An aspartate, set in a loop just after a pair of leucines, marked this site on the bacterial D-alanyl carrier protein. Around it lay small nonpolar patches and helices rich in acidic side chains. The binder was an antibody Fv, and all structures and binding effects described here were computed, not measured.

Target sequence: MENTVLEILEDICGTDEFKEDLDINLFDAGLLDSLGSIEILLELEERLGIKLQPTELERSDIETPNNLIAFLKKKGF

Starting antibody: VH: QVQLVQSGAEVKKPGSSVKVSCKTSGGSSSRRFINWVRQAPGQGPEWMGRVYPFLGITNYAQKFQGRITITADKSTSTAYMELSSLTSEDTAIYYCARAAGRSAISTLDYWGQGTLVTVSS VL: QSVLTQPPSASGTPGQRVTISCSGSSSNIGSSIVNWYQHLPGTAPKLLMSSNRNRPSGVPARFSGSKSGTSASLAISGLRSEDEADYYCASYDSSLEAWVFGGGTKLTVL

This is the structural model for those sequences.
Amino acid sequence: MENTVLEILEDICGTDEFKEDLDINLFDAGLLDSLGSIEILLELEERLGIKLQPTELERSDIETPNNLIAFLKKKGF
Amino acid sequence: QVQLVQSGAEVKKPGSSVKVSCKTSGGSSSRRFINWVRQAPGQGPEWMGRVYPFLGITNYAQKFQGRITITADKSTSTAYMELSSLTSEDTAIYYCARAAGRSAISTLDYWGQGTLVTVSS
Amino acid sequence: QSVLTQPPSASGTPGQRVTISCSGSSSNIGSSIVNWYQHLPGTAPKLLMSSNRNRPSGVPARFSGSKSGTSASLAISGLRSEDEADYYCASYDSSLEAWVFGGGTKLTVL
């Protein structure tokens, strides 16, 4: 699960530079915006079968690679 | 390797329109914004607009709103930029450029070779 | 008038180090990344630096970038004649919701 989430983030952000610091804030670093966030949700469904509505999470849940992984684990994935 | 190939140079009269094409090869382009940037003689580059082919989302710079139309044909991996009501101030080299990721803010990593559009009477 | 400000020209002799500045605002460089492009007349612009200081594959290590506050800098060490080109900085402006560019710096290698 974690490796696939990192692959999704690499595709969405267009870079793997965040792999040097999985606590980097992707929004503040200019790697992610709201469209990219929607694309993350679409890829989670396509690659992992994880269906999340945008209302089920906050920006802080996706703003770092580690936060996203932790959020998914908390949800039982 | 991703490559963007643009249509050839054009000479246009004031008041007419131009449509420039940008074909992407060597990689998926439907889930990447295709951006249009022009550079007039003696000027810096100027962003004109973009399209996200997968969802059909377009955004235009305020300066060109009302004269610009950007479209995409996913089946041919080709984006188009049409600029109407041309004046001599529109004489420039027009470039397409691909976003590296799926965000509108993603770095423009690959650019086309440019299309010279000359507007003269 | 360009949104980002660059010096119109720079020069150096082979082997020297030159820097090119880029000045913006809180709505662009201050809150977003800076990219640098090398442009040779008659060719496609080439991405030289991304995300302030990331060097794309194939770009020599003598190119480096940095960002501080609302300003950015491109440095070229060990200057070579093939470095003679136009250099542009770019950033995304959140107020305009658009890419913005510098006016370009023509680098001459003496």

Numbering runs sequentially along each chain. Antibody residues are labelled VH or VL, and unlabelled residues belong to the target. Each variant was compared with the parent sequence, the best design up to that point.

The first variant combined two CDR-H3 swaps, VH A100G and VH S103R. The alanine had rested on G14, while the serine hydrogen-bonded to the loop aspartate, D33, and to its backbone. Predicted affinity decreased sharply, and no reliable binding pose emerged. Arginine may have been too bulky, or glycine may have loosened the loop.

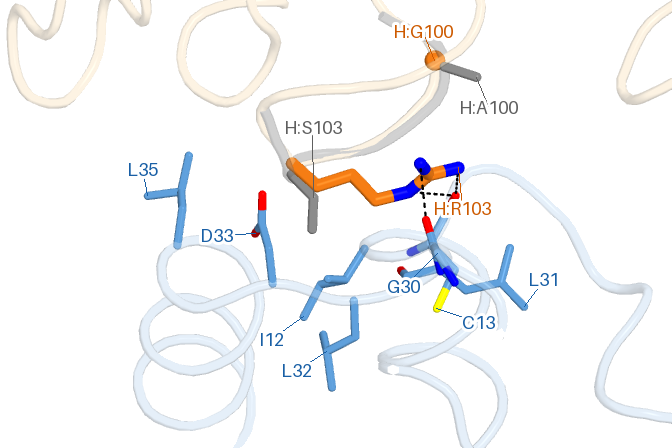
VH S103R and VH A100G near I12, C13 and D33, with old side chains in gray, new ones in orange and target residues in blue. Dashes in these pictures mark polar contacts in a single prediction; the description keeps to bonds found in a majority of the models.

VH Y52T was paired with VH G101E. The tyrosine had lain against L35 and hydrogen-bonded to E39, and the glycine had grazed D11 through G14. The predicted effect was strongly negative, with no dependable pose. Threonine probably lacked the tyrosine's reach, and glutamate brought bulk and negative charge toward an acidic surface.

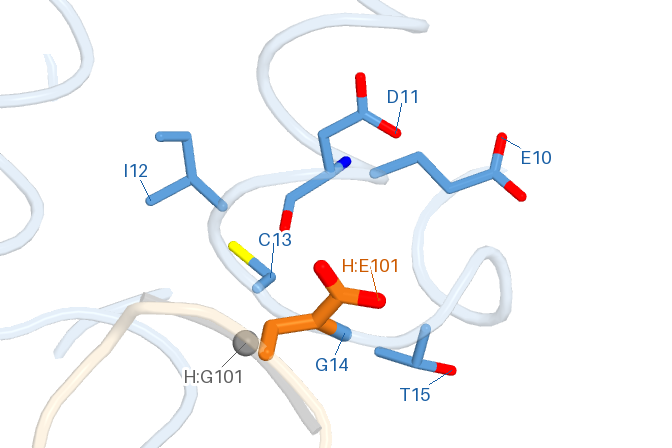
VH G101E beside target residues E10 through T15.

Next, VH G101R and VH S103L replaced the glycine skirting D11 through G14 and the serine bonded to D33. Predicted binding was greatly reduced, and the complex could not be modelled with confidence. Added positive charge was evidently not enough, perhaps because both side chains needed more room than the loop had.

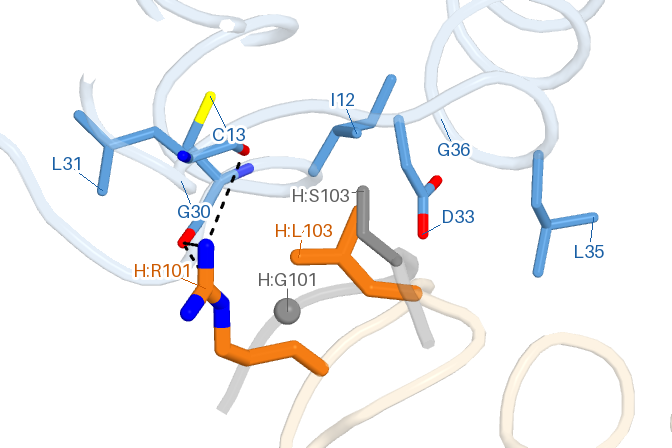
VH S103L and VH G101R with I12, C13, L31 and D33.

VH G56D and VL N54R altered two residues that had made no lasting contact with the target. Predicted affinity increased, and this variant became the parent sequence. The new aspartate still found no partner, but the arginine, in CDR-L2, formed salt bridges with D16 and E20 and lay against E17. A long cation reaching this acidic cluster was the likelier source of the gain, although the swaps were not tested separately.

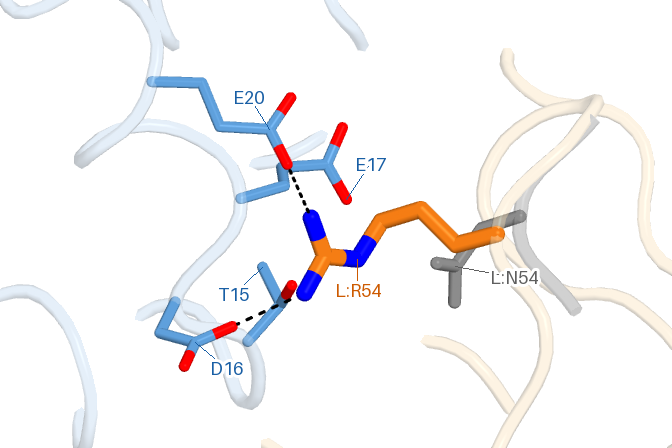
VL N54R with T15, D16, E17 and E20.

VH Y52D and VH G101A exchanged the tyrosine on L35 and E39 and the glycine beside I12 and C13. The predicted effect was strongly negative, and the pose became uncertain. Aspartate would have offered E39 a like charge in place of a hydrogen bond, and even alanine's methyl group might have crowded the target.

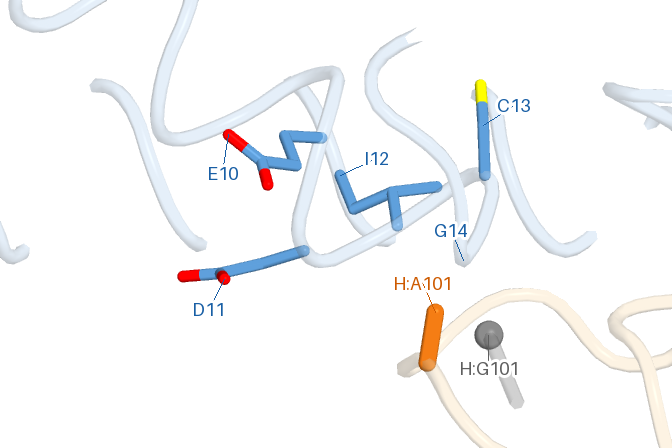
VH G101A alongside E10 through G14.

In another variant, VH L55N replaced a leucine that brushed L35 and E39, and VH G101F replaced the glycine near D11 through G14. Predicted affinity decreased steeply. No trustworthy pose remained to explain why, but an aromatic ring was plausibly too large for the glycine's place.

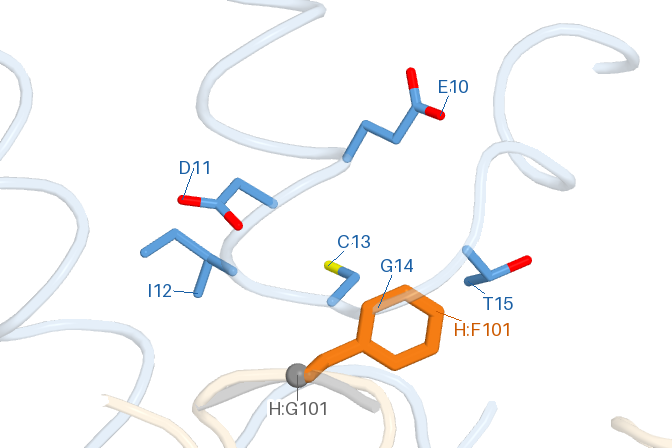
VH G101F near E10 through T15, with the variant laid onto the earlier design's pose.

Two CDR-L1 swaps followed, VL S31N and VL I33V. The serine had been in faint contact with D28, and the isoleucine with A29 and G30. Predicted binding was essentially unchanged, so the parent sequence stayed. Asparagine made no consistent contact and valine only skimmed A29, suggesting that this edge contributed little.

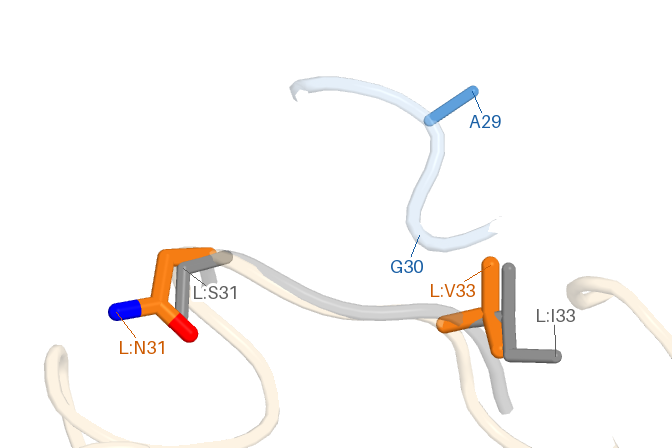
VL I33V and VL S31N, shown with A29 and G30.

VH G101P and VL I33T changed residues lying lightly against D11 through G14 and against A29 and G30, respectively. Predicted binding was much reduced. Proline pressed on C13, threonine grazed G30, and the antibody shifted. VH R102 gained contact with D11, but VH S103 lost its hydrogen bonds to D33 and VH Y52 left L35. Filling the space beside C13 seemed to displace more useful contacts.

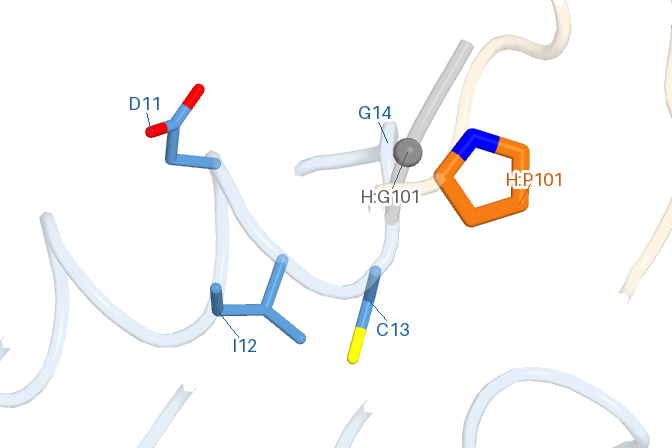
VH G101P next to D11, I12, C13 and G14.

VH S103N and VH I105R both concerned the aspartate loop, where the serine bonded to D33 and the isoleucine covered G30, L32 and D33. Predicted affinity held about level, and neither swap was kept. Asparagine hydrogen-bonded to the backbone of I12 and L31, arginine only brushed G30, and VH I57 lost its packing on L35. The new bonds may have offset the lost contacts.

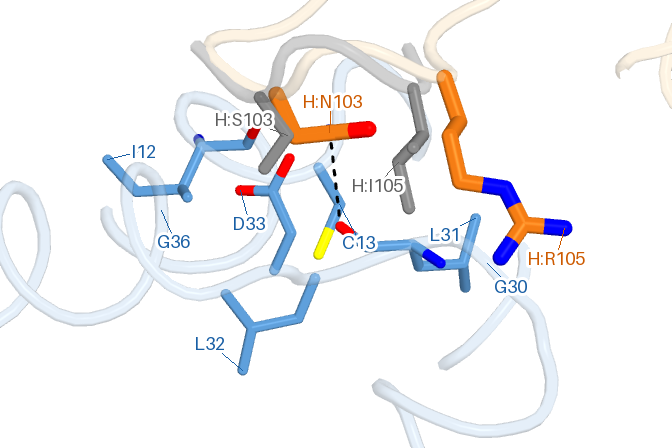
VH S103N and VH I105R with I12 and the stretch from G30 to D33.

VH G101N was combined with VH S103R, again replacing the glycine beside C13 and the serine on D33. The predicted effect was strongly negative. Asparagine skimmed I12 through G14, while arginine bonded to the backbone of C13, G30 and L31 and packed along L31 through D33. However, VH I105 came away from G30 and L32, and VH I57 from L35. The larger residues apparently made their contacts at their neighbors' expense.

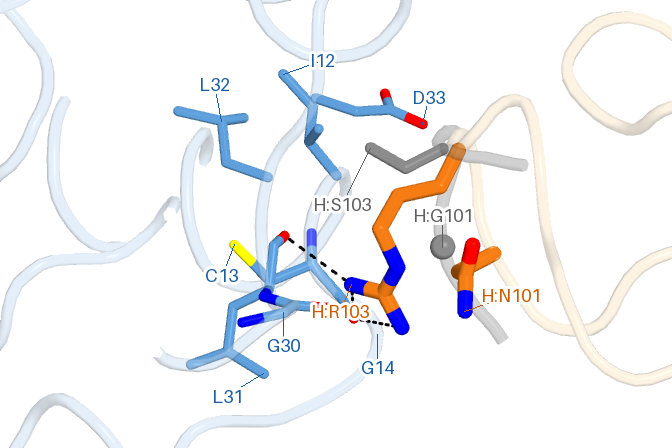
VH S103R and VH G101N with I12 through G14 and G30 through D33.

VH F54H and VH R102G came next. The phenylalanine had just reached E39 and L42. The arginine had formed salt bridges with D11, E39 and E43 and packed on I12, though it lay near the like-charged R47. Predicted affinity decreased greatly. Histidine still grazed E39, but glycine kept only the backbone hydrogen bond to I12, and VH S103 lost part of its hold on D33. Removing the arginine's charge pairing and packing was the probable main cost.

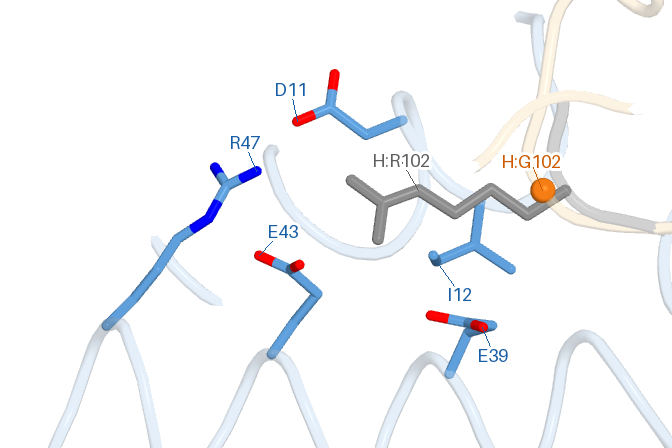
VH R102G with D11, I12, E39, E43 and R47.

VH R31S and VH I105E replaced an arginine salt-bridged to E39, E43 and E46 and the isoleucine covering G30, L32 and D33. Predicted binding was reduced. Serine made no lasting contact, and glutamate sat close to the negative charge of D33. Both changes worked against charge complementarity, which probably outweighed a new bond from VH R32 to the D11 backbone.

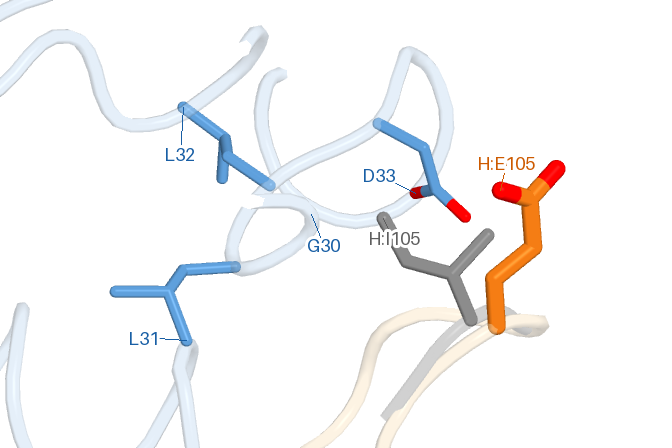
VH I105E beside G30, L31, L32 and D33.

With VH F54V and VL S31N, the residues exchanged were a phenylalanine lightly touching E39 and L42 and a serine lightly touching D28. The predicted effect was neutral, and the parent sequence was retained. Valine fell out of contact, asparagine grazed D28, and VH R31 lost its bridge to E43. Neither the ring nor that single bridge appeared essential.

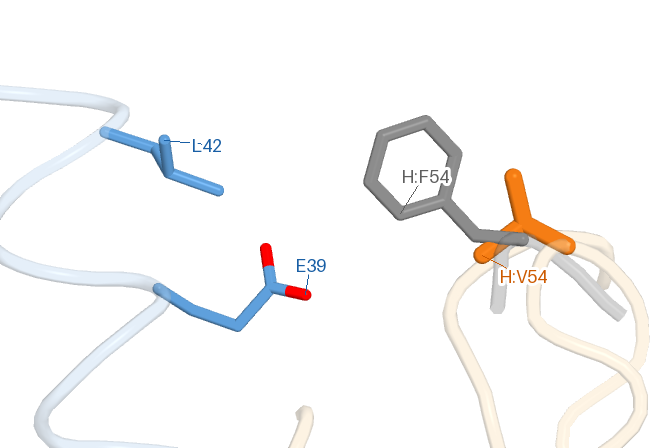
VH F54V with E39 and L42.

VH L55F and VH A100S replaced the leucine at the edge of L35 and E39 and the alanine resting on G14. Predicted affinity increased, and both swaps were carried forward. Phenylalanine packed against L35, while serine only brushed C13 and G14, and the bridge from VH R31 to E43 was lost. Better burial of the target's leucine offered a plausible explanation, though the serine could have contributed.

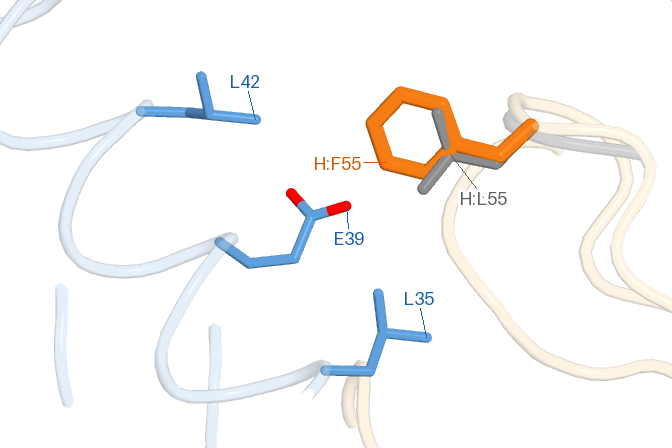
VH L55F with L35, E39 and L42.

VH G101S was tried with VL S51A, changing the glycine along D11 through G14 and a serine hydrogen-bonded to E17. The predicted effect was strongly negative. Alanine lost the E17 bond, and the new serine pressed on C13. Although VH R31 regained E43, VH S103 loosened its grip on D33 and VH I57 left L35. As with proline, a side chain against C13 may have unsettled the neighboring contacts.

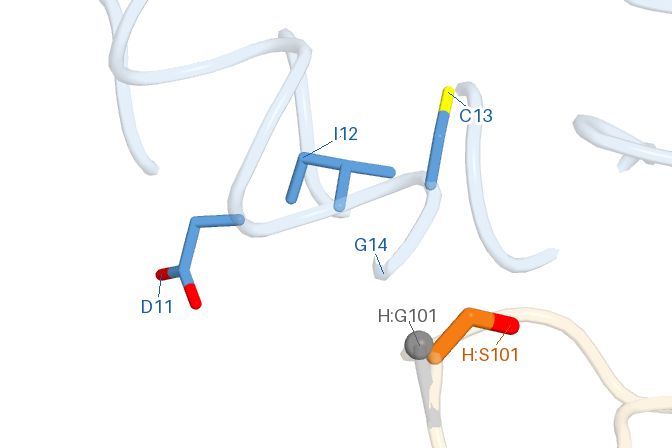
VH G101S beside D11 through G14.

VH S103T and VL I33L modified the serine bonded to D33 and the isoleucine skimming A29 and G30. Predicted binding was improved, making this the new parent sequence. Threonine gave up the serine's hydrogen bonds but packed on I12, L32 and D33, while leucine lightly touched A29 through L31. VH S100 gained a bond to the G14 backbone, although VH I57 lost contact with L35 and VH I105 with D33. Threonine's extra methyl group may have filled a small nonpolar hollow, but its effect was not isolated.

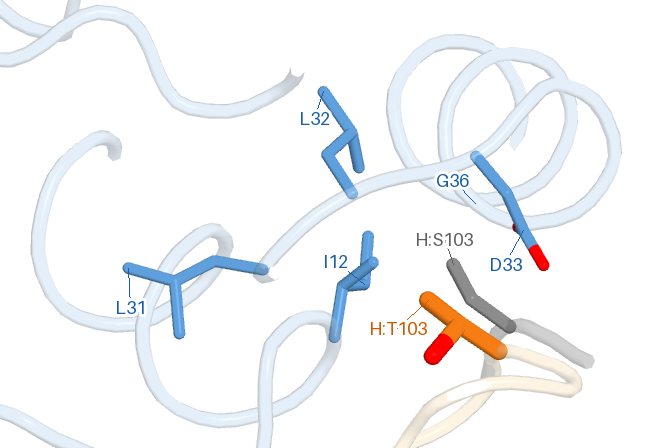
VH S103T with I12, L31, L32, D33 and G36.

VH G101L and VH S106D replaced the glycine bordering D11 through G14 and a serine just reaching I12 and C13. Predicted affinity decreased sharply, and no convincing pose was found. Crowding by leucine and an added negative charge were both possible causes.

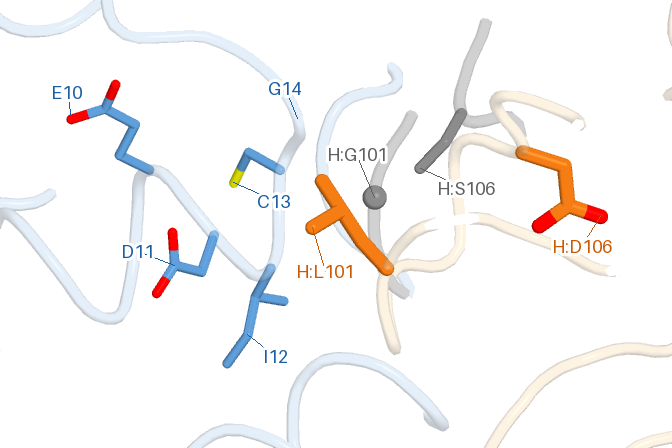
VH G101L and VH S106D with E10 through G14.

The best design overall carried VH L55F, VH G56D, VH A100S, VH S103T, VL I33L and VL N54R. Its interface was modelled with confidence, and its predicted binding was greatly improved over that of the starting antibody.

Final antibody: VH: QVQLVQSGAEVKKPGSSVKVSCKTSGGSSSRRFINWVRQAPGQGPEWMGRVYPFFDITNYAQKFQGRITITADKSTSTAYMELSSLTSEDTAIYYCARASGRTAISTLDYWGQGTLVTVSS VL: QSVLTQPPSASGTPGQRVTISCSGSSSNIGSSLVNWYQHLPGTAPKLLMSSNRRRPSGVPARFSGSKSGTSASLAISGLRSEDEADYYCASYDSSLEAWVFGGGTKLTVL

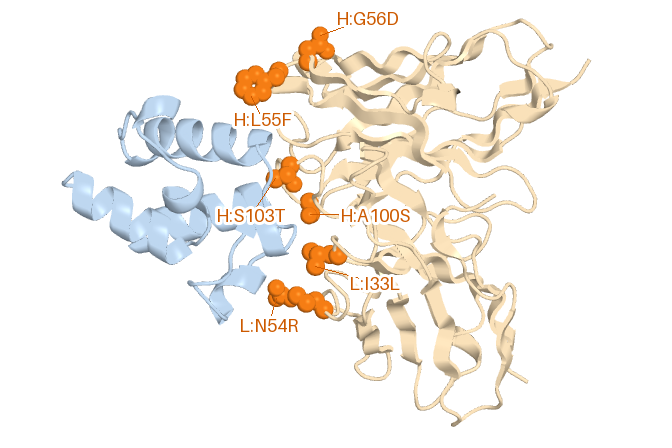
The whole final complex, with the target in pale blue, the binder in pale orange and side chains that differ from the start as orange spheres.

The predictions favored positive charge facing the target's acidic helices: VH R31 and VH R102 at E39 and E43, and VL R54 at D16 and E17, supported by the hydroxyl of VL S51. They also favored aromatic cover for L35 from VH F33, VH Y52 and VH F55, with the tyrosine bonding to E39.

In CDR-H3, the preferred fit was compact: VH S100 at G14, VH T103 between I12 and L32, the backbone of VH A104 bonded to D33, and nonpolar VH I105 over G30 through L32, although arginine there was tolerated alongside VH S103N. Above all, the predictions favored keeping VH G101. Every replacement came with a second swap, but all fared far worse, suggesting a need for glycine's small size or backbone freedom. Also disfavored, always in paired swaps, were bulky residues at VH position 103, an acid beside D33, and the loss of the tyrosine or arginines that met E39.